Q: The target is an antirestriction protein from Alcaligenaceae: MLTGELAVYGWLDRLSEDYHGGYWHYYEIPGSFYMAPTGHDTLRIVWPLNWCNRTMSADAAGIVATLFALSELCQRPQGADLVDKYCALREFASVHAEASAILAAID

The starting antibody Fv is: VH: EVQLVESGGGLVQPGGSLRLSCAASEFTIDDYNMSWVRQAPGKGLEWVSVILPDGSTYYADSVKGRFTISRDSSKNTLYLQMNSLRAEDTAVYYCARDTSEAHLAYWGQGTLVTVSS VL: DIQMTQPPSPLFASVGDRVTITCRASQSIFRTLAWYQQKPGKAPKLLIYKASRLQSGVPSRFSGSGSETEFTLTISSLQPDDFATYYCQQSLMNTITFGQGTKVEIK

Co-folded model of the target and the binder:
């Protein structure tokens, strides 16, 4: 399993008590990607450091978890190539139907 | 009450095919992840396959390319088409209602498939 | 694939004993672990999900703990109904993997 995938799963586990494992889809977007769990109607995202406590779709929660994972991995020596992926995904998130919730979670 | 009833098991020769059915009641199968799990006699549990509400499917490596999971919404029935059967496919096959978190809260009683010459 | 390892069967115990069953993952699965009970001739029954959450209708003598790679199911005071085989199950990725099972038998 790729280190990036494991980081996404771990971030969602930390961010949401509603997430208990399960099936994921991988999505390609222009210049980047994200992963999202399937089958959930919504997931509650809680991040105390930025005071986030928001309920959002599983798709939006997946984007959030992927952005957290990319942000973490970008800081590693082998992660410099991921900065462009982070930026592209953040731009994708800015035009998402749930952009307000996604961007609040990652600020 | 949620009920799942498997059928279609039986004796089949190696290389043969068999289709299992799982009739669901008290819920619409299209709205849930639905899984097949098998258990060889005297052995542990082995997950086989899942179909998600959006129609996506996943398979254990041991069955990829030989087994196909499907459903029929009009009959509220889950299927497992098993081709190119091998002796190691001999097992009780359970269908289960899977949660979005891939844990299996509702199970059928199972149907036995025996692959033997 | 992620491999789940349980101790060899059987585990002998008496009514009233505290019984501890362990499960090890071949790589981190965070907290995406479930425990099942199975009696002969019956389908498995879900006991615990997300490593430590008790499924509805399951007696409180059952508890789960652990994270990452090491997990434990505990029966605080074994009852006659608890003689059964117990399986752990991971659900991190788009596959499900069970441990081989630990049978609890009367001493």
């Amino acid at each position: 399993m790729l280190t990036g995938e494991l980081a996404v799963y771990g971030w969602l586990d930390r961010l949401s008590e509603d997430y208990h494992g399960g099936y994921w889809h991988y999505y390609e977007i222009p210049g980047s990607f994200y992963m999202a769990p399937t089958g959930h109607d919504t997931l509650r995202i809680v991040w105390p450091l930025n005071w986030c406590n928001r309920t959002m779709s599983a798709d939006a929660a997946g984007i959030v978890a992927t952005l957290f994972a990319l942000s973490e991995l970008c800081q590693r020596p082998q992660g410099a190539d991921l900065v462009d992926k982070y930026c592209a995904l953040r731009e994708f998130a800015s035009v998402h139907a749930e952009a307000s919730a996604i961007l609040a979670a990652i600020d | 009450e949620v009920q799942l009833v498997e059928s279609g098991g039986g004796l089949v020769q190696p290389g043969g095919s068999l289709r299992l059915s799982c009739a669901a009641s008290e819920f619409t199968i299209d709205d849930y992840n639905m899984s097949w799990v098998r258990q060889a006699p005297g052995k542990g549990l082995e997950w086989v396959s899942v179909i998600l509400p959006d129609g996506s499917t996943y398979y254990a490596d041991s069955v990829k390319g030989r087994f196909t999971i499907s459903r029929d919404s009009s009959k509220n029935t889950l299927y497992l088409q098993m081709n190119s059967l091998r002796a190691e496919d001999t097992a009780v096959y359970y269908c289960a209602r899977d949660t979005s978190e891939a844990h299996l809260a509702y199970w059928g009683q199972g149907t036995l498939v025996t692959v033997s010459s | 694939d992620i491999q789940m390892t349980q101790p060899p069967s059987p585990l002998f115990a008496s009514v009233g004993d505290r019984v501890t069953i362990t499960c090890r993952a071949s790589q981190s699965i965070f907290r995406t672990l479930a425990w099942y009970q199975q009696k002969p001739g019956k389908a498995p029954k879900l006991l615990i999900y997300k490593a430590s959450r008790l499924q509805s209708g399951v007696p409180s003598r059952f508890s789960g703990s652990g994270s990452e790679t090491e997990f434990t199911l505990t029966i605080s005071s074994l009852q006659p109904d608890d003689f059964a085989t117990y399986y752990c199950q991971q659900s991190l990725m788009n596959t499900i993997t069970f441990g081989q099972g630990t049978k609890v038998e009367i001493k």

A: Every structure and outcome discussed here is a computed prediction, not a measurement.

Q: Numbering each chain sequentially, the first swap is VH V50Y, where valine rests against target Y23. What happens?

A: The modelled interface deteriorates, and no reliable binding arrangement emerges. Tyrosine may be too bulky beside target Y23. The starting design remains the template, the best so far, on which each round builds.

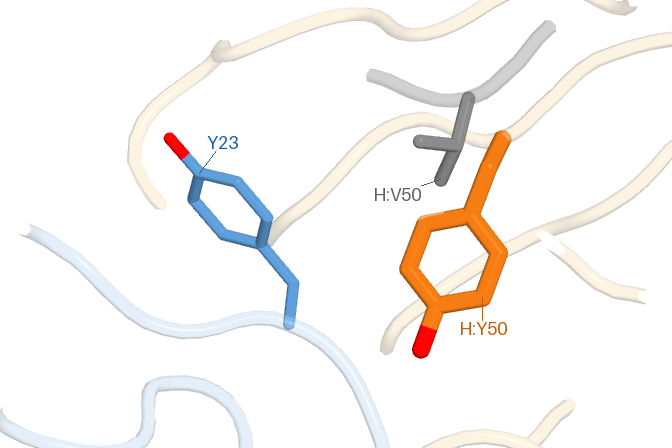
VH V50Y near target Y23, with the old side chain gray, the new one orange and the target blue. Only one of the repeated predictions is pictured each time, with dashes for its possible hydrogen bonds; a bond that most other predictions lack is treated as absent in the text.

Q: What about VH S100D, VL Y49R and VL L92D together? The serine touches target G39 and hydrogen-bonds to H40, the tyrosine meets target H20, and the leucine meets target Y9.

A: The modelled interface holds about level, so the template stays. The binder's placement is uncertain, leaving it unclear whether the new charges are harmless or their effects cancel.

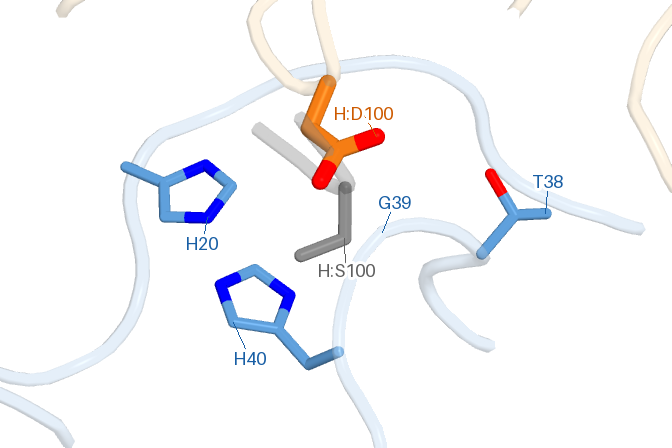
VH S100D with target H20, T38, G39 and H40.

Q: VH L52 lies against target Y23 and T38. How does L52T fare?

A: It makes the modelled interface deteriorate, and leucine stays. The new contacts cannot be assigned with confidence, but a shorter, more polar threonine probably covers that patch less well.

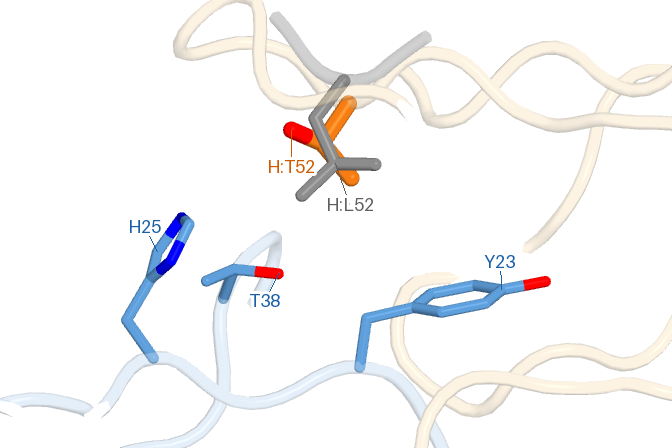
VH L52T with target Y23, H25 and T38.

Q: In CDR-H3, VH D98 touches target Y23 and hydrogen-bonds to it. What does D98E do?

A: The modelled interface improves, and the swap enters the template. Glutamate keeps both interactions, while VH S100 and H103 gain hydrogen bonds to the backbones of target G39 and H20, respectively. Its extra reach may let the loop settle more comfortably.

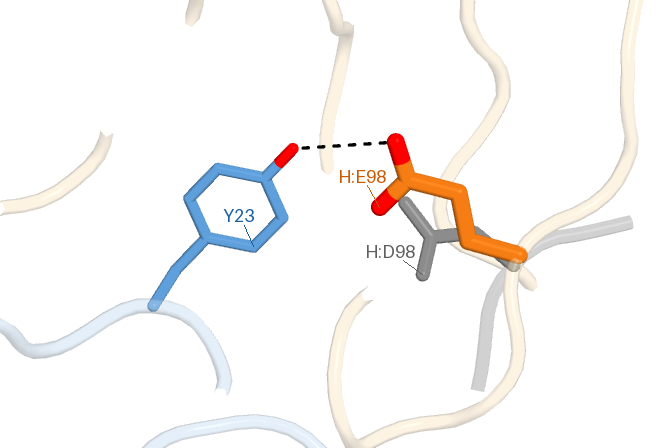
VH D98E beside target Y23.

Q: The next round combines VH V50M, VH S56L and VL T32L. The valine contacts target Y23, the serine grazes target H25, and the threonine sits against target Y19 and G21.

A: Here the modelled interface deteriorates sharply, with no dependable placement, and none is kept. All three side chains grow, so crowding is plausible, but no single swap can be blamed.

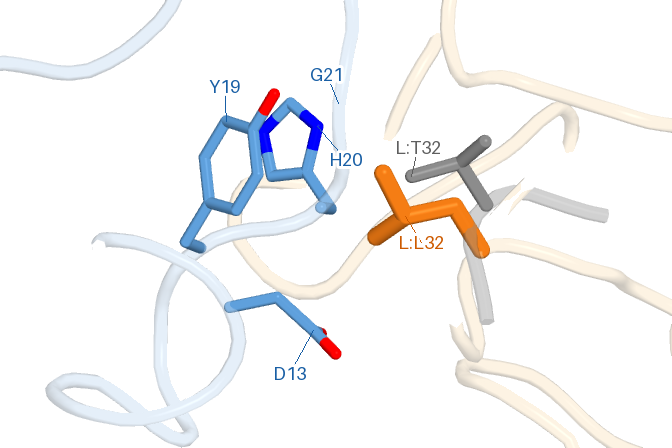
VL T32L with target D13, Y19, H20 and G21.

Q: And VH L52F, where the template's leucine touches target Y23?

A: The modelled interface deteriorates greatly, and the geometry becomes uncertain. Since both threonine and phenylalanine lose to leucine, this spot seems to prefer a medium-sized aliphatic side chain.

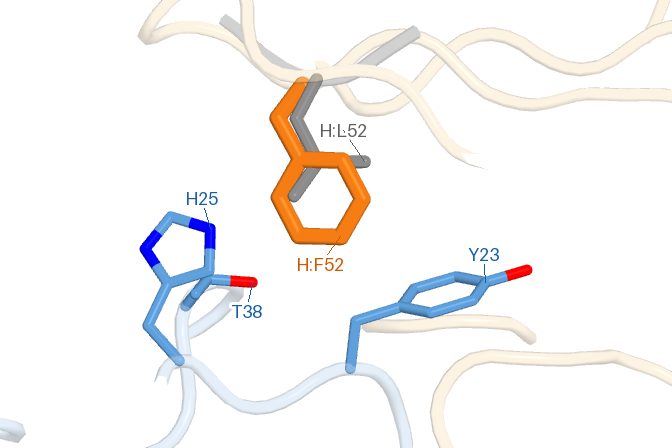
VH L52F with target Y23, H25 and T38.

Q: VH S100 now rests on target G39 and hydrogen-bonds to its backbone. What follows from S100G?

A: A large deterioration of the modelled interface, without a trustworthy arrangement to inspect. Glycine removes the side chain and frees the backbone, either of which could unsettle CDR-H3.

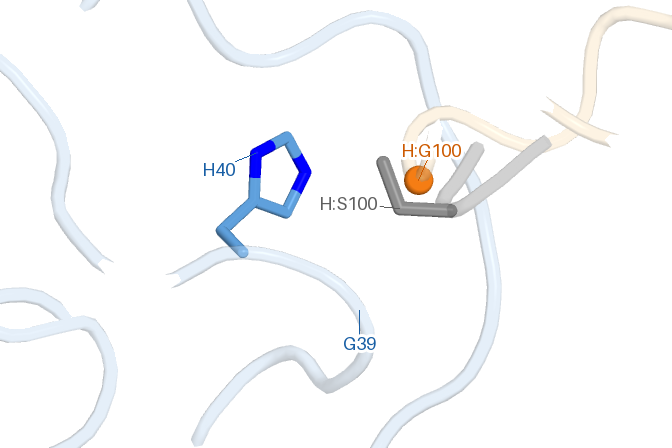
VH S100G with target G39 and H40.

Q: Suppose that same serine beside target G39 becomes arginine, VH S100R?

A: The modelled interface is essentially unchanged, so serine stays. Arginine still touches target G39 and adds a salt bridge to D41, and VH Y58 gains hydrogen bonds to target W24 and H25. However, contacts elsewhere with target H40, H20 and D13 are lost, which may offset those gains.

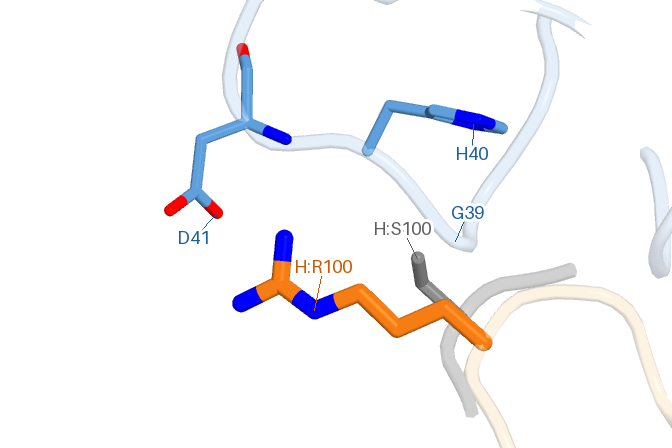
VH S100R with target G39, H40 and D41.

Q: VH H103 hydrogen-bonds to the backbone of target H20. What comes of H103L?

A: The modelled interface improves, and leucine joins the template, although it makes no consistent target contact in this round. VL T32 gains contact with target H20, VL K50 a salt bridge to target D13, and VL S91 a hydrogen bond to target G22. Meanwhile, VH S100, VH E101 and VL K50 lose bonds to the target backbone. The benefit may be indirect; the contacts alone do not explain it.

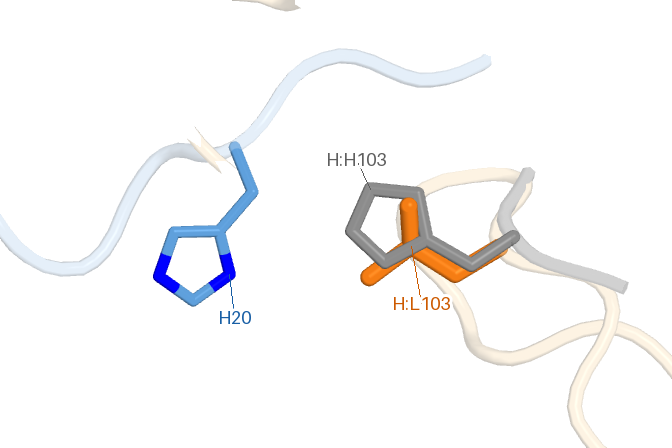
VH H103L beside target H20.

Q: How about VH E101G, VL M93G and VL I96V together? The glutamate lies against target H20 and G21, the methionine against target L2 and L6, and the isoleucine just brushes target Y23.

A: With these the modelled interface improves, and all three carry forward. The glycines only skim the target, while valine settles against target Y23. VH S100 gains hydrogen bonds to target H20 and contact with H40, though VL S91 loses a bond to target G22 and VL N94 its contact with target Y23. Smaller residues may let the loops fit closer, but the credit cannot be divided.

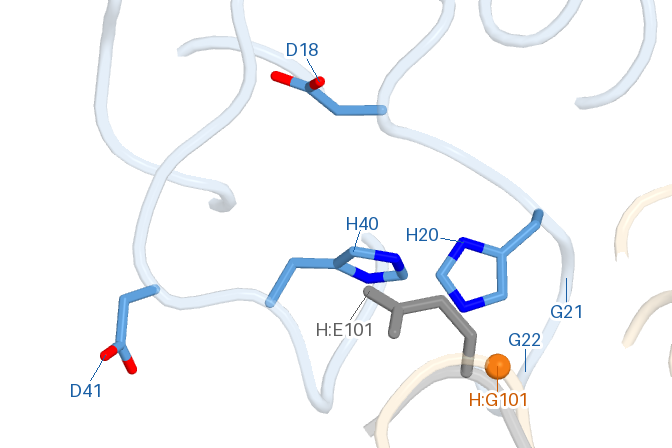
VH E101G with target D18, H20, G21, G22, H40 and D41.

Q: VL K50 hydrogen-bonds to the backbone of target S16, E17 and Y19, and touches E17 and H20. What does K50S bring?

A: The modelled interface deteriorates, so lysine stays. Serine bonds to target H20 instead, while VH S100 and L103 lose their hold on that residue. Lysine's long, positively charged side chain probably reaches backbone carbonyls that serine cannot.

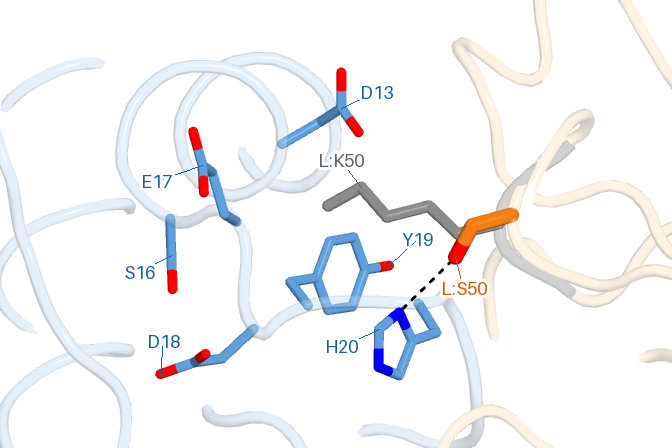
VL K50S with target D13 and S16 through H20.

Q: Next door, framework residue VL Y49 leans on target H20. What about Y49I?

A: There is little change in the modelled interface, and the template keeps tyrosine. Isoleucine also meets target H20, while VL K50 trades a backbone bond at target E17 for one at D13. An aromatic ring appears unnecessary here.

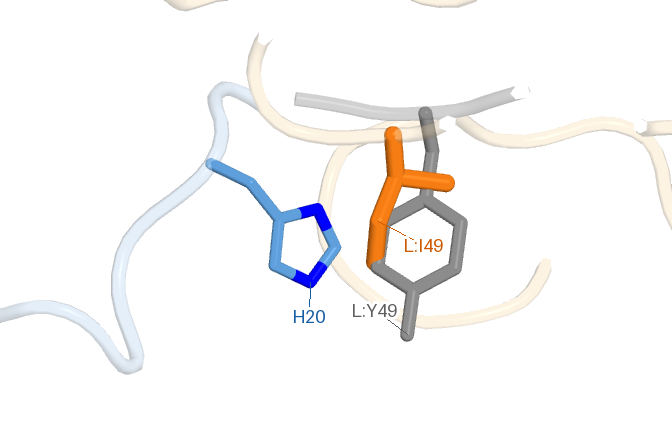
VL Y49I beside target H20.

Q: VL R53 forms a salt bridge with target E17 and bonds to its backbone. Does R53K matter?

A: The modelled interface stays much the same, and arginine remains. Lysine preserves the salt bridge, though neither it nor VL K50 now bonds to the backbone of target E17. That suggests positive charge is the main requirement.

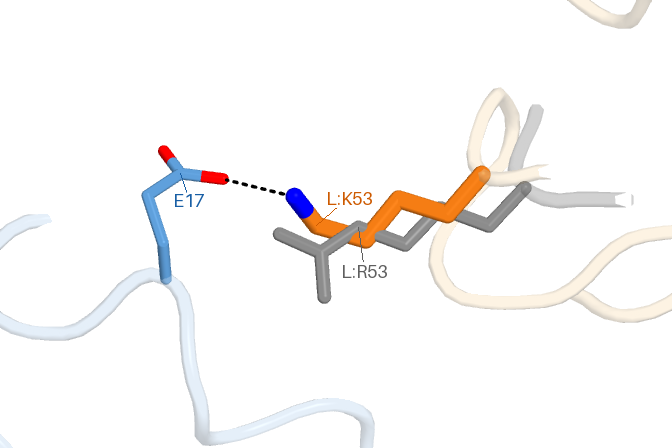
VL R53K beside target E17.

Q: VL S91 shares a backbone-to-backbone hydrogen bond with target G22. How does S91R turn out?

A: The modelled interface deteriorates, and the swap is dropped. Arginine keeps that bond and adds contact with target G21, and VL N94 regains target Y23. But VH S100 loses a bond to target H20 and contact with H40, and VL K50 loses its bond to target E17. The added bulk may displace neighbouring loops.

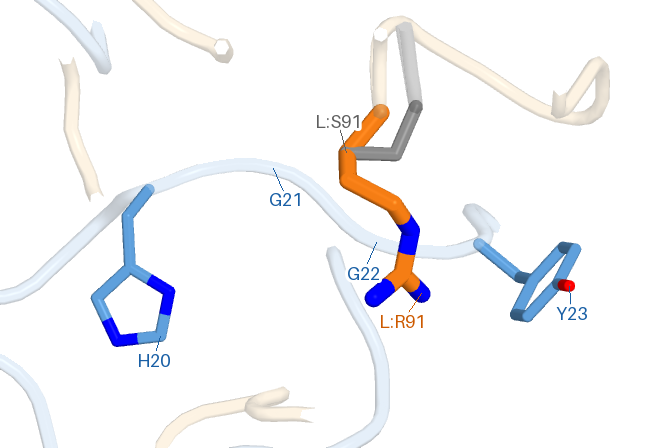
VL S91R with target H20, G21, G22 and Y23.

Q: VH G101 makes only glancing contact with target H20, G21, G22 and H40. What happens with G101Y?

A: The modelled interface deteriorates markedly. Tyrosine presses against target H20 and G21, but VH S100 loses its hydrogen bonds to target H20, and VL K50 its bond to target E17. The ring probably prevents the close fit that glycine allows.

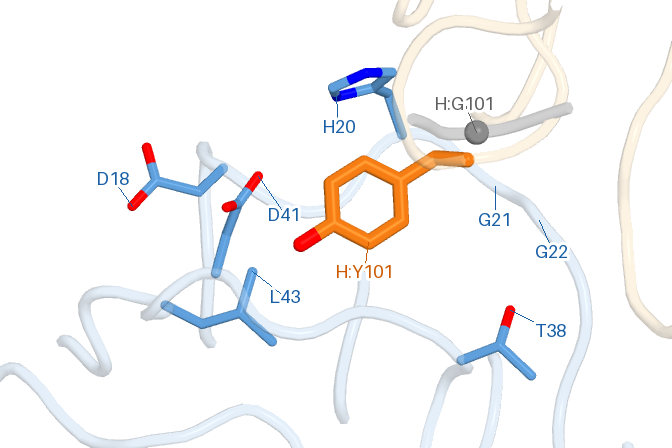
VH G101Y with target D18, H20, G21, G22, T38, D41 and L43.

Q: And VH N33V, VH G101K and VL G93L together? The asparagine grazes target Y23, the VH glycine skims target H20 through G22 and H40, and the VL glycine brushes target Y9 and G22 through W24.

A: Together they make the modelled interface deteriorate severely, and none is kept. No reliable arrangement emerges. Refilling the space at the glycines may be responsible, though the VH N33 swap could also contribute.

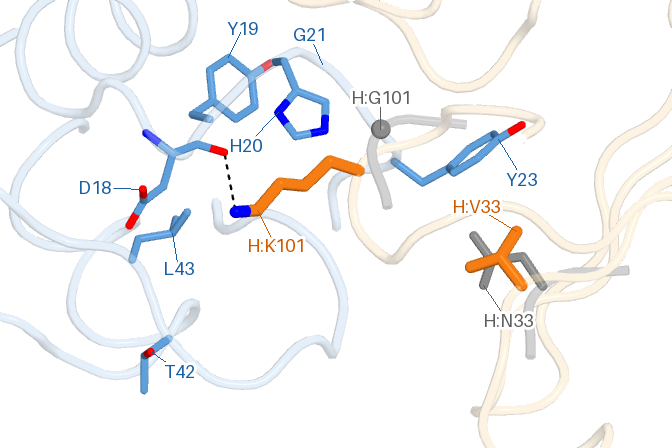
VH G101K and N33V with target D18 through G21, Y23, T42 and L43.

Q: Which design comes out best overall?

A: The one carrying VH D98E, E101G and H103L with VL M93G and I96V. Its modelled interface improves greatly on the start and is confidently predicted.

Its sequence is: VH: EVQLVESGGGLVQPGGSLRLSCAASEFTIDDYNMSWVRQAPGKGLEWVSVILPDGSTYYADSVKGRFTISRDSSKNTLYLQMNSLRAEDTAVYYCARETSGALLAYWGQGTLVTVSS VL: DIQMTQPPSPLFASVGDRVTITCRASQSIFRTLAWYQQKPGKAPKLLIYKASRLQSGVPSRFSGSGSETEFTLTISSLQPDDFATYYCQQSLGNTVTFGQGTKVEIK

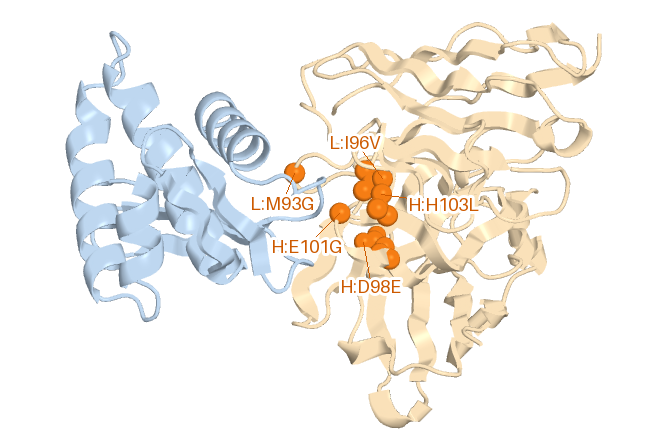
The whole final complex, with the target pale blue, the binder pale orange and side chains that differ from the start as orange spheres.

Q: What does this target want from a binder?

A: The predictions favor surrounding target Y23 with modest nonpolar side chains at VH V50, L52 and A102 and VL V96, with VH E98 supplying a hydrogen bond. Nearby, VH D54 bonds to target H25, and VH Y58 and VL N94 to the backbone of target W24.

Along target D13 to Y19, they favor positive side chains: VL R31, a long-reaching VL K50, and arginine or lysine at VL 53. Hydrophobic VL F30 and L92 cover the target helix around Y9. Target H20 is held by hydrogen bonds from VH S100 and by contact with VH L103, VL T32 and VL Y49, where isoleucine also serves.

Around target G21 and G22, the predictions favor small residues: VH G101, VL S91 and, on evidence from combined swaps only, VL G93. They disfavor aromatic rings at VH 50, 52 and 101, arginine at VL 91, and trimming VH L52, VH S100 or VL K50.